# Fitting a nanobody to 6-carboxy-5,6,7,8-tetrahydropterin synthase

Greasy side chains gain from being buried, while charged groups and exposed backbone pay for burial unless they find partners. This site on 6-carboxy-5,6,7,8-tetrahydropterin synthase from Myxococcota posed both problems at once, with helices that mixed nonpolar and charged residues beside a stretch of loop and strand.

The target sequence: MARAVFTVSEEVRFCYGHRLLDYVGRCARIHGHNARVELVLGAETLDRRGFVMDFGDLEEVARRFIDDTLDHRLLLRRDDPVIPSLTAAGEVFVALDENPTAEFLARFIFEALTARAIPLKAVRFWETETSVATYEP

The starting binder, a 117-residue nanobody: DVQLVESGGGVVQPGGSLRLSCVASGYPFYLLDMGWYRQAPGKEREKVAHINFFGRISYADSAKGRFTISRDESKNTVYLQMNSLRPEDTAAYYCRADTPINLRSYWGQGTLVTVSS

The two are predicted to dock like this:
């Protein structure tokens, strides 16, 4: 018999631009998405208030992270050849270690929020209404 | 712009310990990649230890087992605990911060560590 685990989920929506290097196709050109991110938290026990985590606290931490890093940002792999031109133009971008795919962004969000003590079990990243990437370690 | 202020350098005998501190300001600390570098006279600046904003740590081979990098988000501070110091650790030690936005790097002014009898 499986042991009961409490789970809660929170959704954050934002928009971003990106492109993929080493890719043949439309995604090699700069373009944008309206993203939906589902944060799945879990715990075997509840805290003294009966929570996995307070939804207000979760929303505050997650929203702040997304607003500070991803929302309304151009996401590029750090070796993207367009970066010198953007820098010269005074544009803001976010440099990431890998192509900013839905898969990478799901892991990026998972690792960043876990580092801030959010008890994540999974991140689900909806790049479109129908396409989802899930990072569950 | 990120401002970095190092402290904790000094003179110590071989086998001794020092803890370096670097206080960062001007950018949300939790989004910084932080590291310690050093430069001995006549040598190129080299990485000693690094901690990214996910908390992933790496060390130069010369530092492994003797040095520990850590951070305290409540104090906007990154530390380098240096144990079992050797004369070859003598150098100016620099705090470095990197921001994921615009790939900018920032350096402190450095703090001198001297290991001698």
């Amino acid at each position: 018999m499986a042991r009961a685990v409490f789970t809660v989920s929170e959704e954050v929506r934002f928009c971003y631009g990106h492109r993929l290097l080493d890719y043949v196709g439309r995604c090699a050109r700069i373009h944008g998405h309206n993203a939906r991110v589902e944060l799945v938290l879990g715990a075997e026990t509840l805290d003294r208030r009966g929570f996995v985590m307070d939804f207000g606290d979760l929303e505050e931490v997650a929203r702040r992270f997304i607003d500070d890093t991803l929302d309304h940002r151009l996401l590029l792999r750090r070796d993207d050849p367009v970066i010198p031109s953007l820098t010269a133009a005074g544009e803001v971008f976010v440099a990431l270690d890998e192509n900013p795919t839905a898969e990478f962004l799901a892991r990026f969000i998972f690792e960043a929020l876990t580092a801030r003590a959010i008890p994540l079990k999974a991140v689900r990243f909806w790049e479109t209404e129908t396409s989802v990437a899930t990072y569950e370690p | 712009d990120v401002q970095l202020v190092e402290s904790g350098g000094g003179v110590v005998q071989p086998g001794g310990s020092l803890r370096l501190s670097c206080v960062a300001s001007g950018y949300p600390f939790y989004l910084l990649d932080m590291g310690w570098y050093r430069q001995a006279p006549g040598k190129e600046r080299e990485k000693v230890a690094h901690i990214n904003f996910f908390g992933r740590i790496s060390y130069a081979d010369s530092a492994k087992g003797r040095f520990t990098i850590s951070r305290d988000e409540s104090k906007n501070t990154v530390y380098l605990q240096m144990n079992s110091l050797r004369p070859e650790d003598t150098a100016a030690y620099y705090c470095r911060a990197d921001t994921p936005i615009n790939l900018r790097s920032y350096w402190g002014q450095g703090t001198l560590v001297t290991v001698s009898s």

Every structure and effect described here was computed, and none was measured. Numbering runs sequentially along each chain and follows no antibody scheme. In each replacement the residue belongs to the binder, and each mutant was compared with the working design, the best one up to that point.

Mutant 1. Y30F removed the hydroxyl from a CDR1 tyrosine that hydrogen-bonded to the target's D68 and lay against its R116. My read of the prediction was a probable loss in affinity. No reliable binding geometry emerged. Phenylalanine keeps the ring but cannot donate a hydrogen bond, so the link to D68 probably mattered.

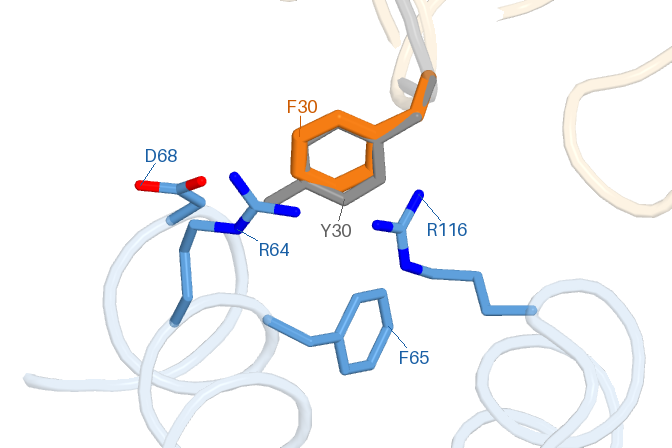
Y30F laid onto the earlier design's pose near target R64, F65, D68 and R116, with the old side chain gray, the new one orange and target residues blue. Throughout, dashed lines are the polar contacts of just the one model drawn; the text counts only contacts that most of the models share.

Mutant 2. F54M and L103H came together. In CDR2, F54 touched the target's F108, E111 and A112, while L103 in CDR3 touched its R78, I83, F93 and A95. Modeling suggested that the binder lost affinity, and its placement became uncertain. Either giving up a flat ring or putting polar histidine on a largely greasy patch could have been responsible.

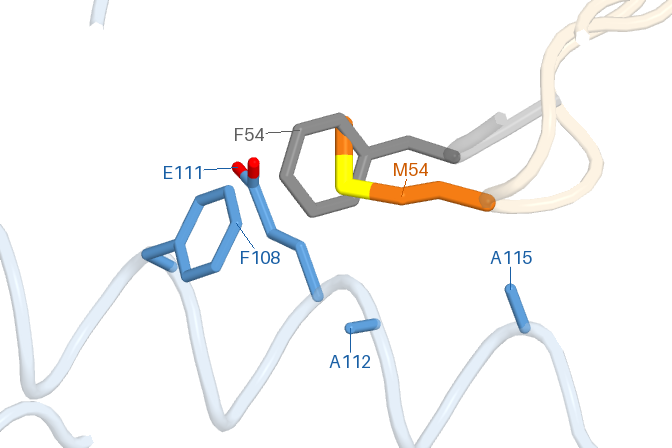
F54M with target F108, E111, A112 and A115.

Mutant 3. G55L added a side chain at a CDR2 position with no consistent target contact. Afterward, the binder was predicted to hold on more tightly than the working design. L55 rested on the target's A115, plausibly burying a small nonpolar surface that glycine could not cover. Elsewhere, binder N102 gained a hydrogen bond to the backbone of target E91, while binder E73 lost its salt bridge to target R116. This became the working design.

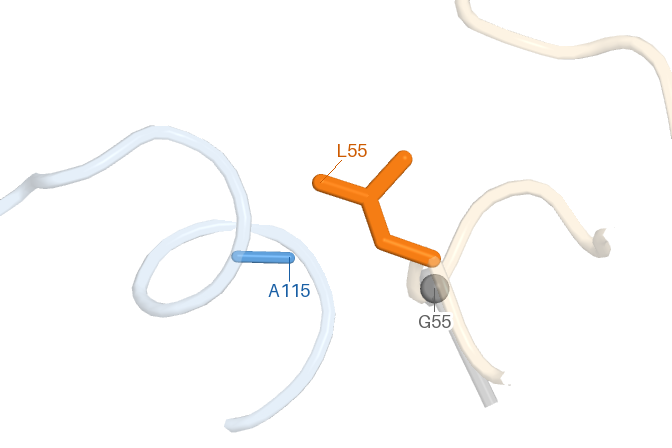
G55L with target A115.

Mutant 4. N102Y replaced a CDR3 asparagine that hydrogen-bonded to the backbone of the target's E91 and F93. What it did, basically, was reduce predicted binding by a wide margin. Y102 touched target F93 and V94, but the pose shifted and binder P100 lost its backbone bond to target A95. A bulky ring apparently could not stand in for a small amide matched to exposed backbone.

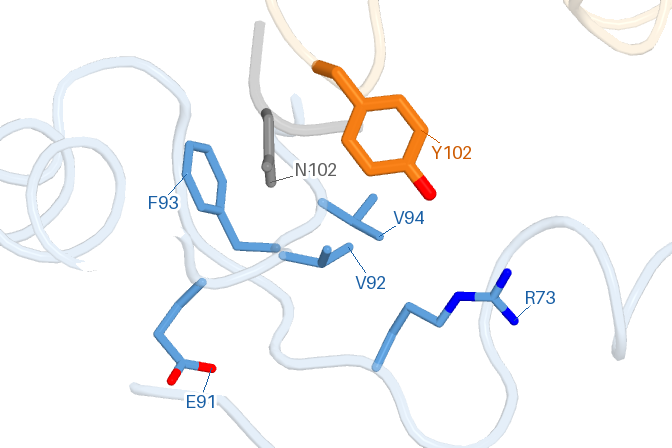
N102Y with target R73, E91, V92, F93 and V94.

Mutant 5. L31E and L103P replaced two leucines, one in CDR1 against the target's D68 and T69, the other on its patch around F93 and A95. Modelled with the target, this mutant seemed a far weaker binder, with no dependable pose. Glutamate could have repelled D68, and proline could have distorted CDR3, but the two effects were not separable.

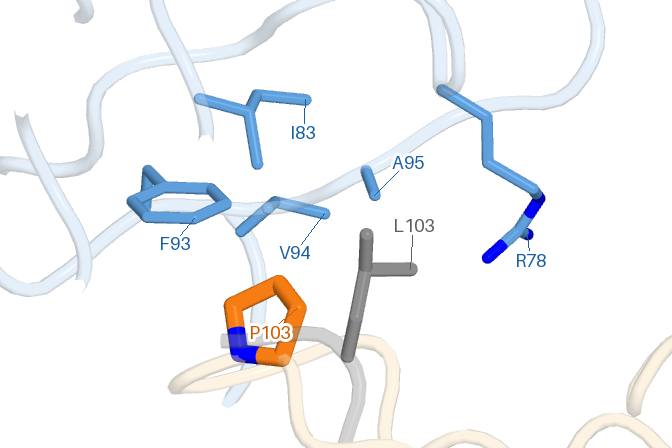
L103P with target R78, I83, F93, V94 and A95.

Mutant 6. I101L and L103F both altered CDR3. I101 only grazed the target's D68, R73 and V92 through V94, and L103 still covered the patch around F93. I read the computed result as a probable large loss in affinity. The complex could not be placed with confidence. Both replacements stayed hydrophobic, which suggested that shape mattered at one or both positions.

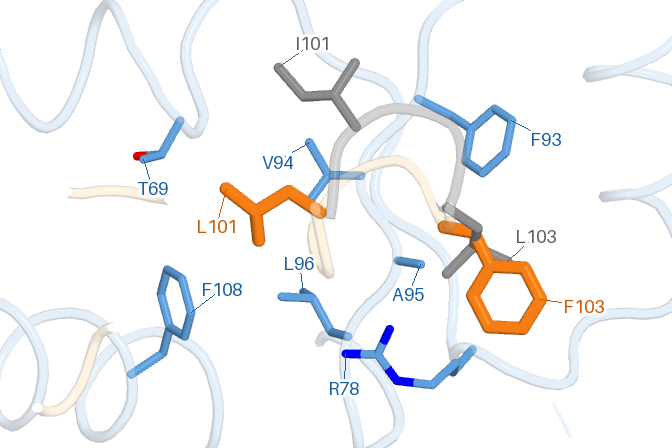
I101L and L103F with target T69, R78, F93, V94, A95, L96 and F108.

Mutant 7. N52D and I101E introduced two acids, at a CDR2 residue with no stable contact and at the loosely engaged isoleucine. Modeling suggested a gain in affinity. E101 formed a salt bridge with the target's R73, while D52 still made no lasting contact. Binder F53 also reached target R116, and binder R56 lost its salt bridge to target E111. The new charge pair was a plausible cause, though neither replacement was tested alone. Both were carried forward.

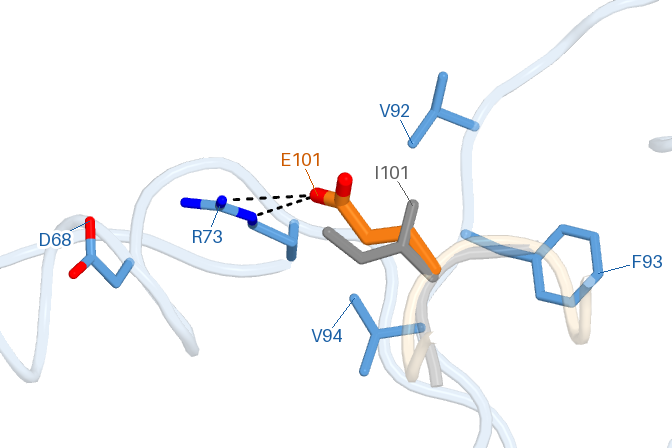
I101E with target D68, R73, V92, F93 and V94.

Mutant 8. Y30W and L31Y enlarged neighbors in CDR1. Y30 touched and hydrogen-bonded to the target's D68 and R116, and L31 by now touched only D68. With these replacements, the modelled binder held on more tightly than the working design. W30 kept both bonds and also covered target V61, R64 and F65. Y31 bonded to the backbone of target T69 and reached F108. Larger rings with hydrogen-bond donors seemed to suit this mixed surface, even though binder E101 lost its salt bridge. Both joined the working design.

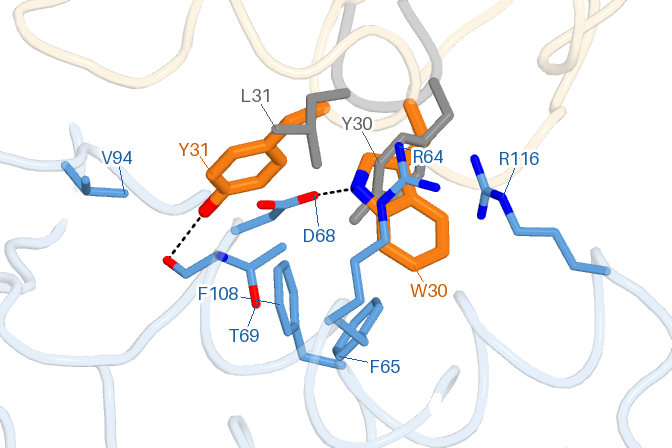
Y30W and L31Y with target R64, F65, D68, T69, V94, F108 and R116.

Mutant 9. W30Y and L55G restored two starting residues. W30 spanned the target's V61, R64, F65, D68 and R116, and L55 touched its A115 and R116. In essence, the pair cut predicted binding sharply. Y30 kept the D68 bond but missed V61, and G55 had no steady contact. Binder E101 regained its salt bridge, but the lost nonpolar coverage, at one position or both, probably outweighed it.

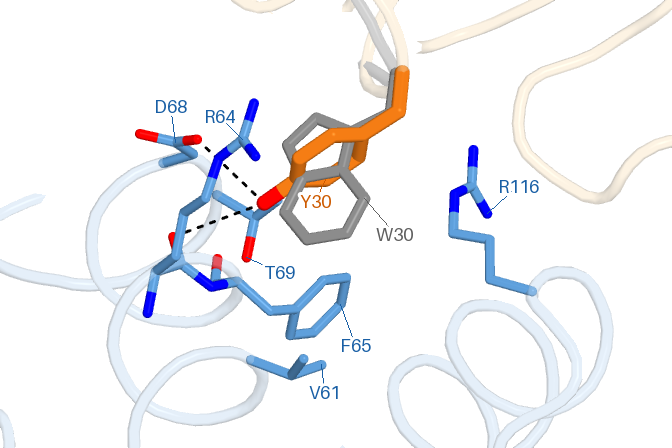
W30Y with target V61, R64, F65, D68, T69 and R116.

Mutant 10. P28G and F53G removed a CDR1 proline touching the target's D68 and a CDR2 ring lying among its F65, T69, F108 and A112. The modelled mutant appeared to be a much weaker binder. G28 lost contact, G53 kept only a backbone bond to target R116, and binder W30 lost its bond to D68. An emptied hydrophobic site and floppier loops were both plausible causes.

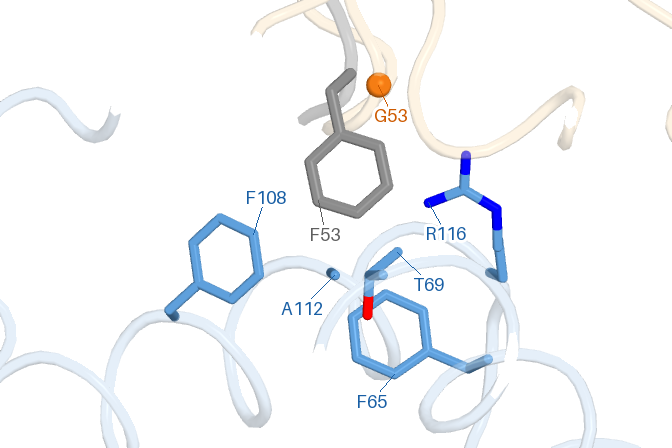
F53G with target F65, T69, F108, A112 and R116.

Mutant 11. P100F replaced the CDR3 proline that sat against the target's V94 and made a backbone bond with its A95. My reading of the model was that affinity probably fell a long way. F100 kept that bond and reached target F108, but binder W30 and Y31 lost their hydrogen bonds to D68 and T69. The new ring may have displaced CDR1 from its seat.

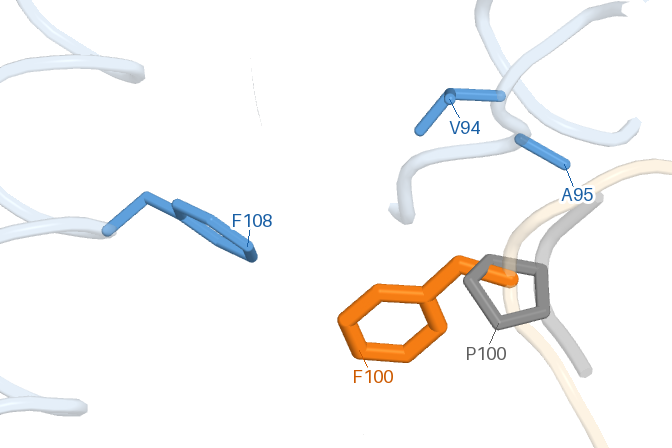
P100F with target V94, A95 and F108.

Mutant 12. Y31L on its own put leucine back in place of the tyrosine that bonded to the target's T69 backbone and touched its F108. Modeling indicated that the binder lost affinity. L31 reached only target D68, and binder W30 slipped off V61. This isolated a contribution from Y31, probably through its reach and its hydroxyl.

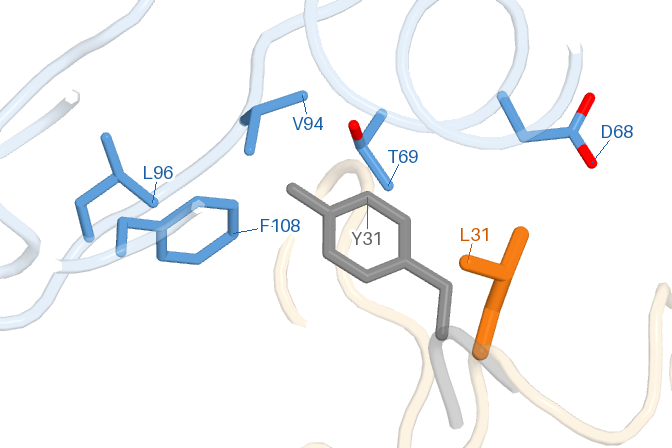
Y31L with target D68, T69, V94, L96 and F108.

Mutant 13. Y31L, again removing the tyrosine beside the target's T69 and F108, was paired with R56Y, at a CDR2 arginine that no longer had a steady partner. The binder was then expected to hold on far more loosely than the working design. L31 again touched only target D68, and Y56 just brushed E111. The drop exceeded that for Y31L alone, implicating R56Y, although the contacts did not clearly explain why.

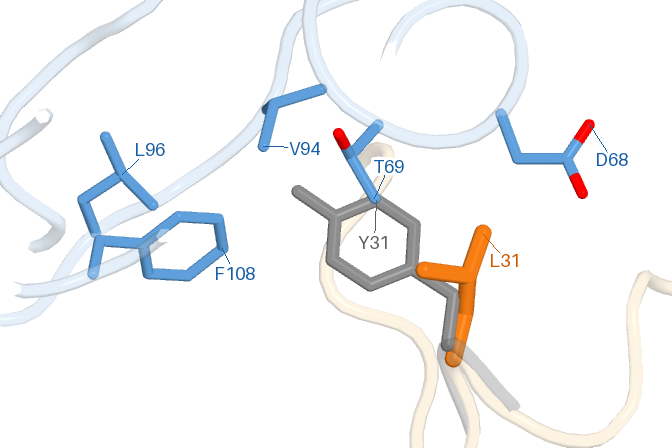
Y31L with target D68, T69, V94, L96 and F108.

Mutant 14. Y31Q and N102I changed two residues that bonded to target backbone, the first at T69 and the second at E91 and F93. Their net effect was to reduce computed binding greatly, leaving no trustworthy pose. Glutamine lacks tyrosine's ring and isoleucine lacks asparagine's amide, so either loss could have loosened an anchor.

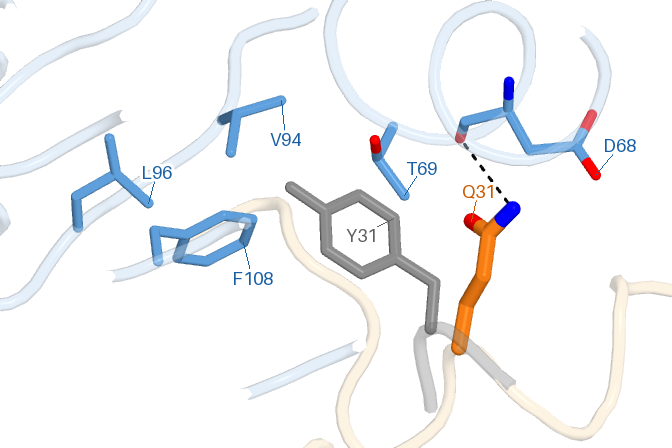
Y31Q with target D68, T69, V94, L96 and F108.

Mutant 15. F54L and N102K replaced the ring over the target's F108, E111 and A112, along with the asparagine bonded to its backbone. In the model, this mutant looked like a far weaker binder, and its position was unresolved. Leucine may have covered the helix less well, or long, charged lysine may have fitted poorly where the short amide had been.

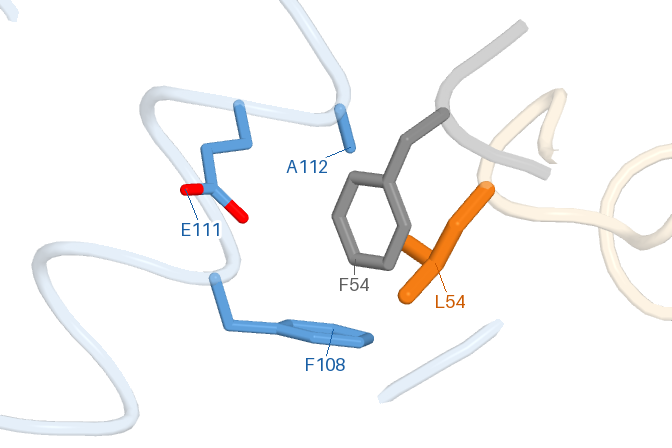
F54L with target F108, E111 and A112.

Mutant 16. W30K and Y31T exchanged both CDR1 rings, which together covered the target's V61, R64, F65, D68, T69, F108 and R116. My take on the prediction was a probable steep loss in affinity. K30 formed a salt bridge with D68 and kept the backbone bond to R116, while T31 touched only D68. A charge pair apparently could not repay the loss of so much aromatic surface.

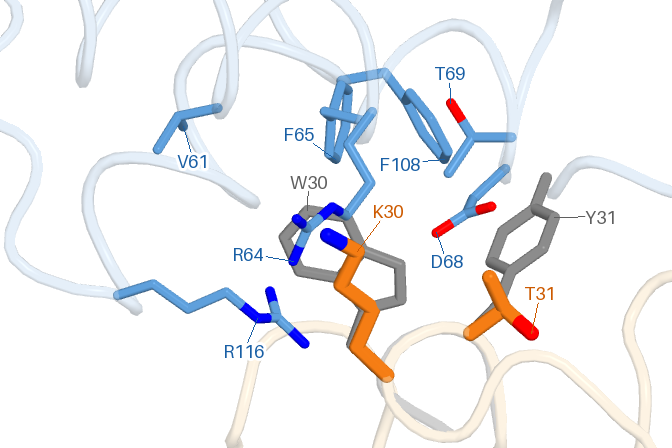
W30K and Y31T with target V61, R64, F65, D68, T69, F108 and R116.

Mutant 17. E101G removed a CDR3 side chain whose only steady contact in the working design was the target's V92. Modeling suggested that the binder lost a great deal of affinity. G101 made no consistent contact, and in CDR1, P28 left target D68 while W30 left V61 and R64. The small local loss hardly explained this, though glycine may have loosened CDR3 and disturbed the wider fit.

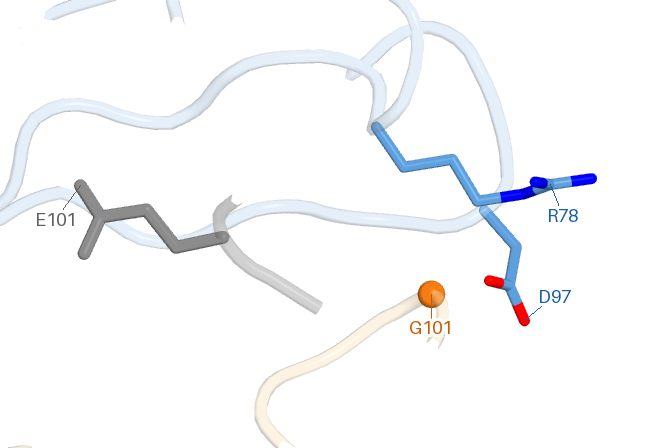
E101G, with the old binder laid onto the new pose, near target R78 and D97.

The best design overall was mutant 8, carrying Y30W, L31Y, N52D, G55L and I101E. It was predicted to bind far better than the starting nanobody, with a confidently modelled interface.

Its sequence: DVQLVESGGGVVQPGGSLRLSCVASGYPFWYLDMGWYRQAPGKEREKVAHIDFFLRISYADSAKGRFTISRDESKNTVYLQMNSLRPEDTAAYYCRADTPENLRSYWGQGTLVTVSS

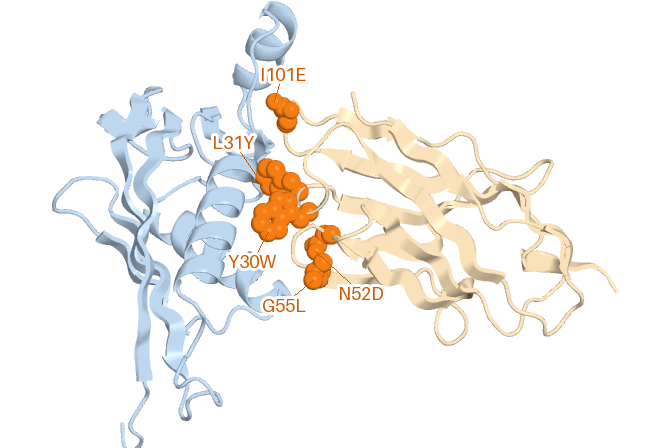
The whole final complex, with the target pale blue, the binder pale orange and the side chains that differ from the start as orange spheres.

On the target's helices, the predictions favored broad aromatic coverage with well-placed hydrogen-bond donors. Binder W30 lay across target V61, R64 and F65 while bonding to D68, and Y31 joined T69 to F108. Binder F53 and F54 covered the surface around target F108 and A112, and a leucine at 55 covered A115. Of these, positions 31 and 55 had the cleanest support from single replacements.

Along the target's loop and strand, the predictions favored a precise fit to the backbone: compact proline at binder position 100, asparagine at 102 to bond with target E91 and F93, and leucine at 103 against F93 and A95, though 103 was only ever changed in pairs. Position 101 did better with glutamate than with glycine.

The models argued against new rings at 100 or 102, glycine at 55 or 101, and shrinking the CDR1 aromatics or removing their donors. They also gave little reason to trade coverage for salt bridges: the one between binder E101 and target R73 was absent from the best design and returned in several mutants predicted to bind more weakly.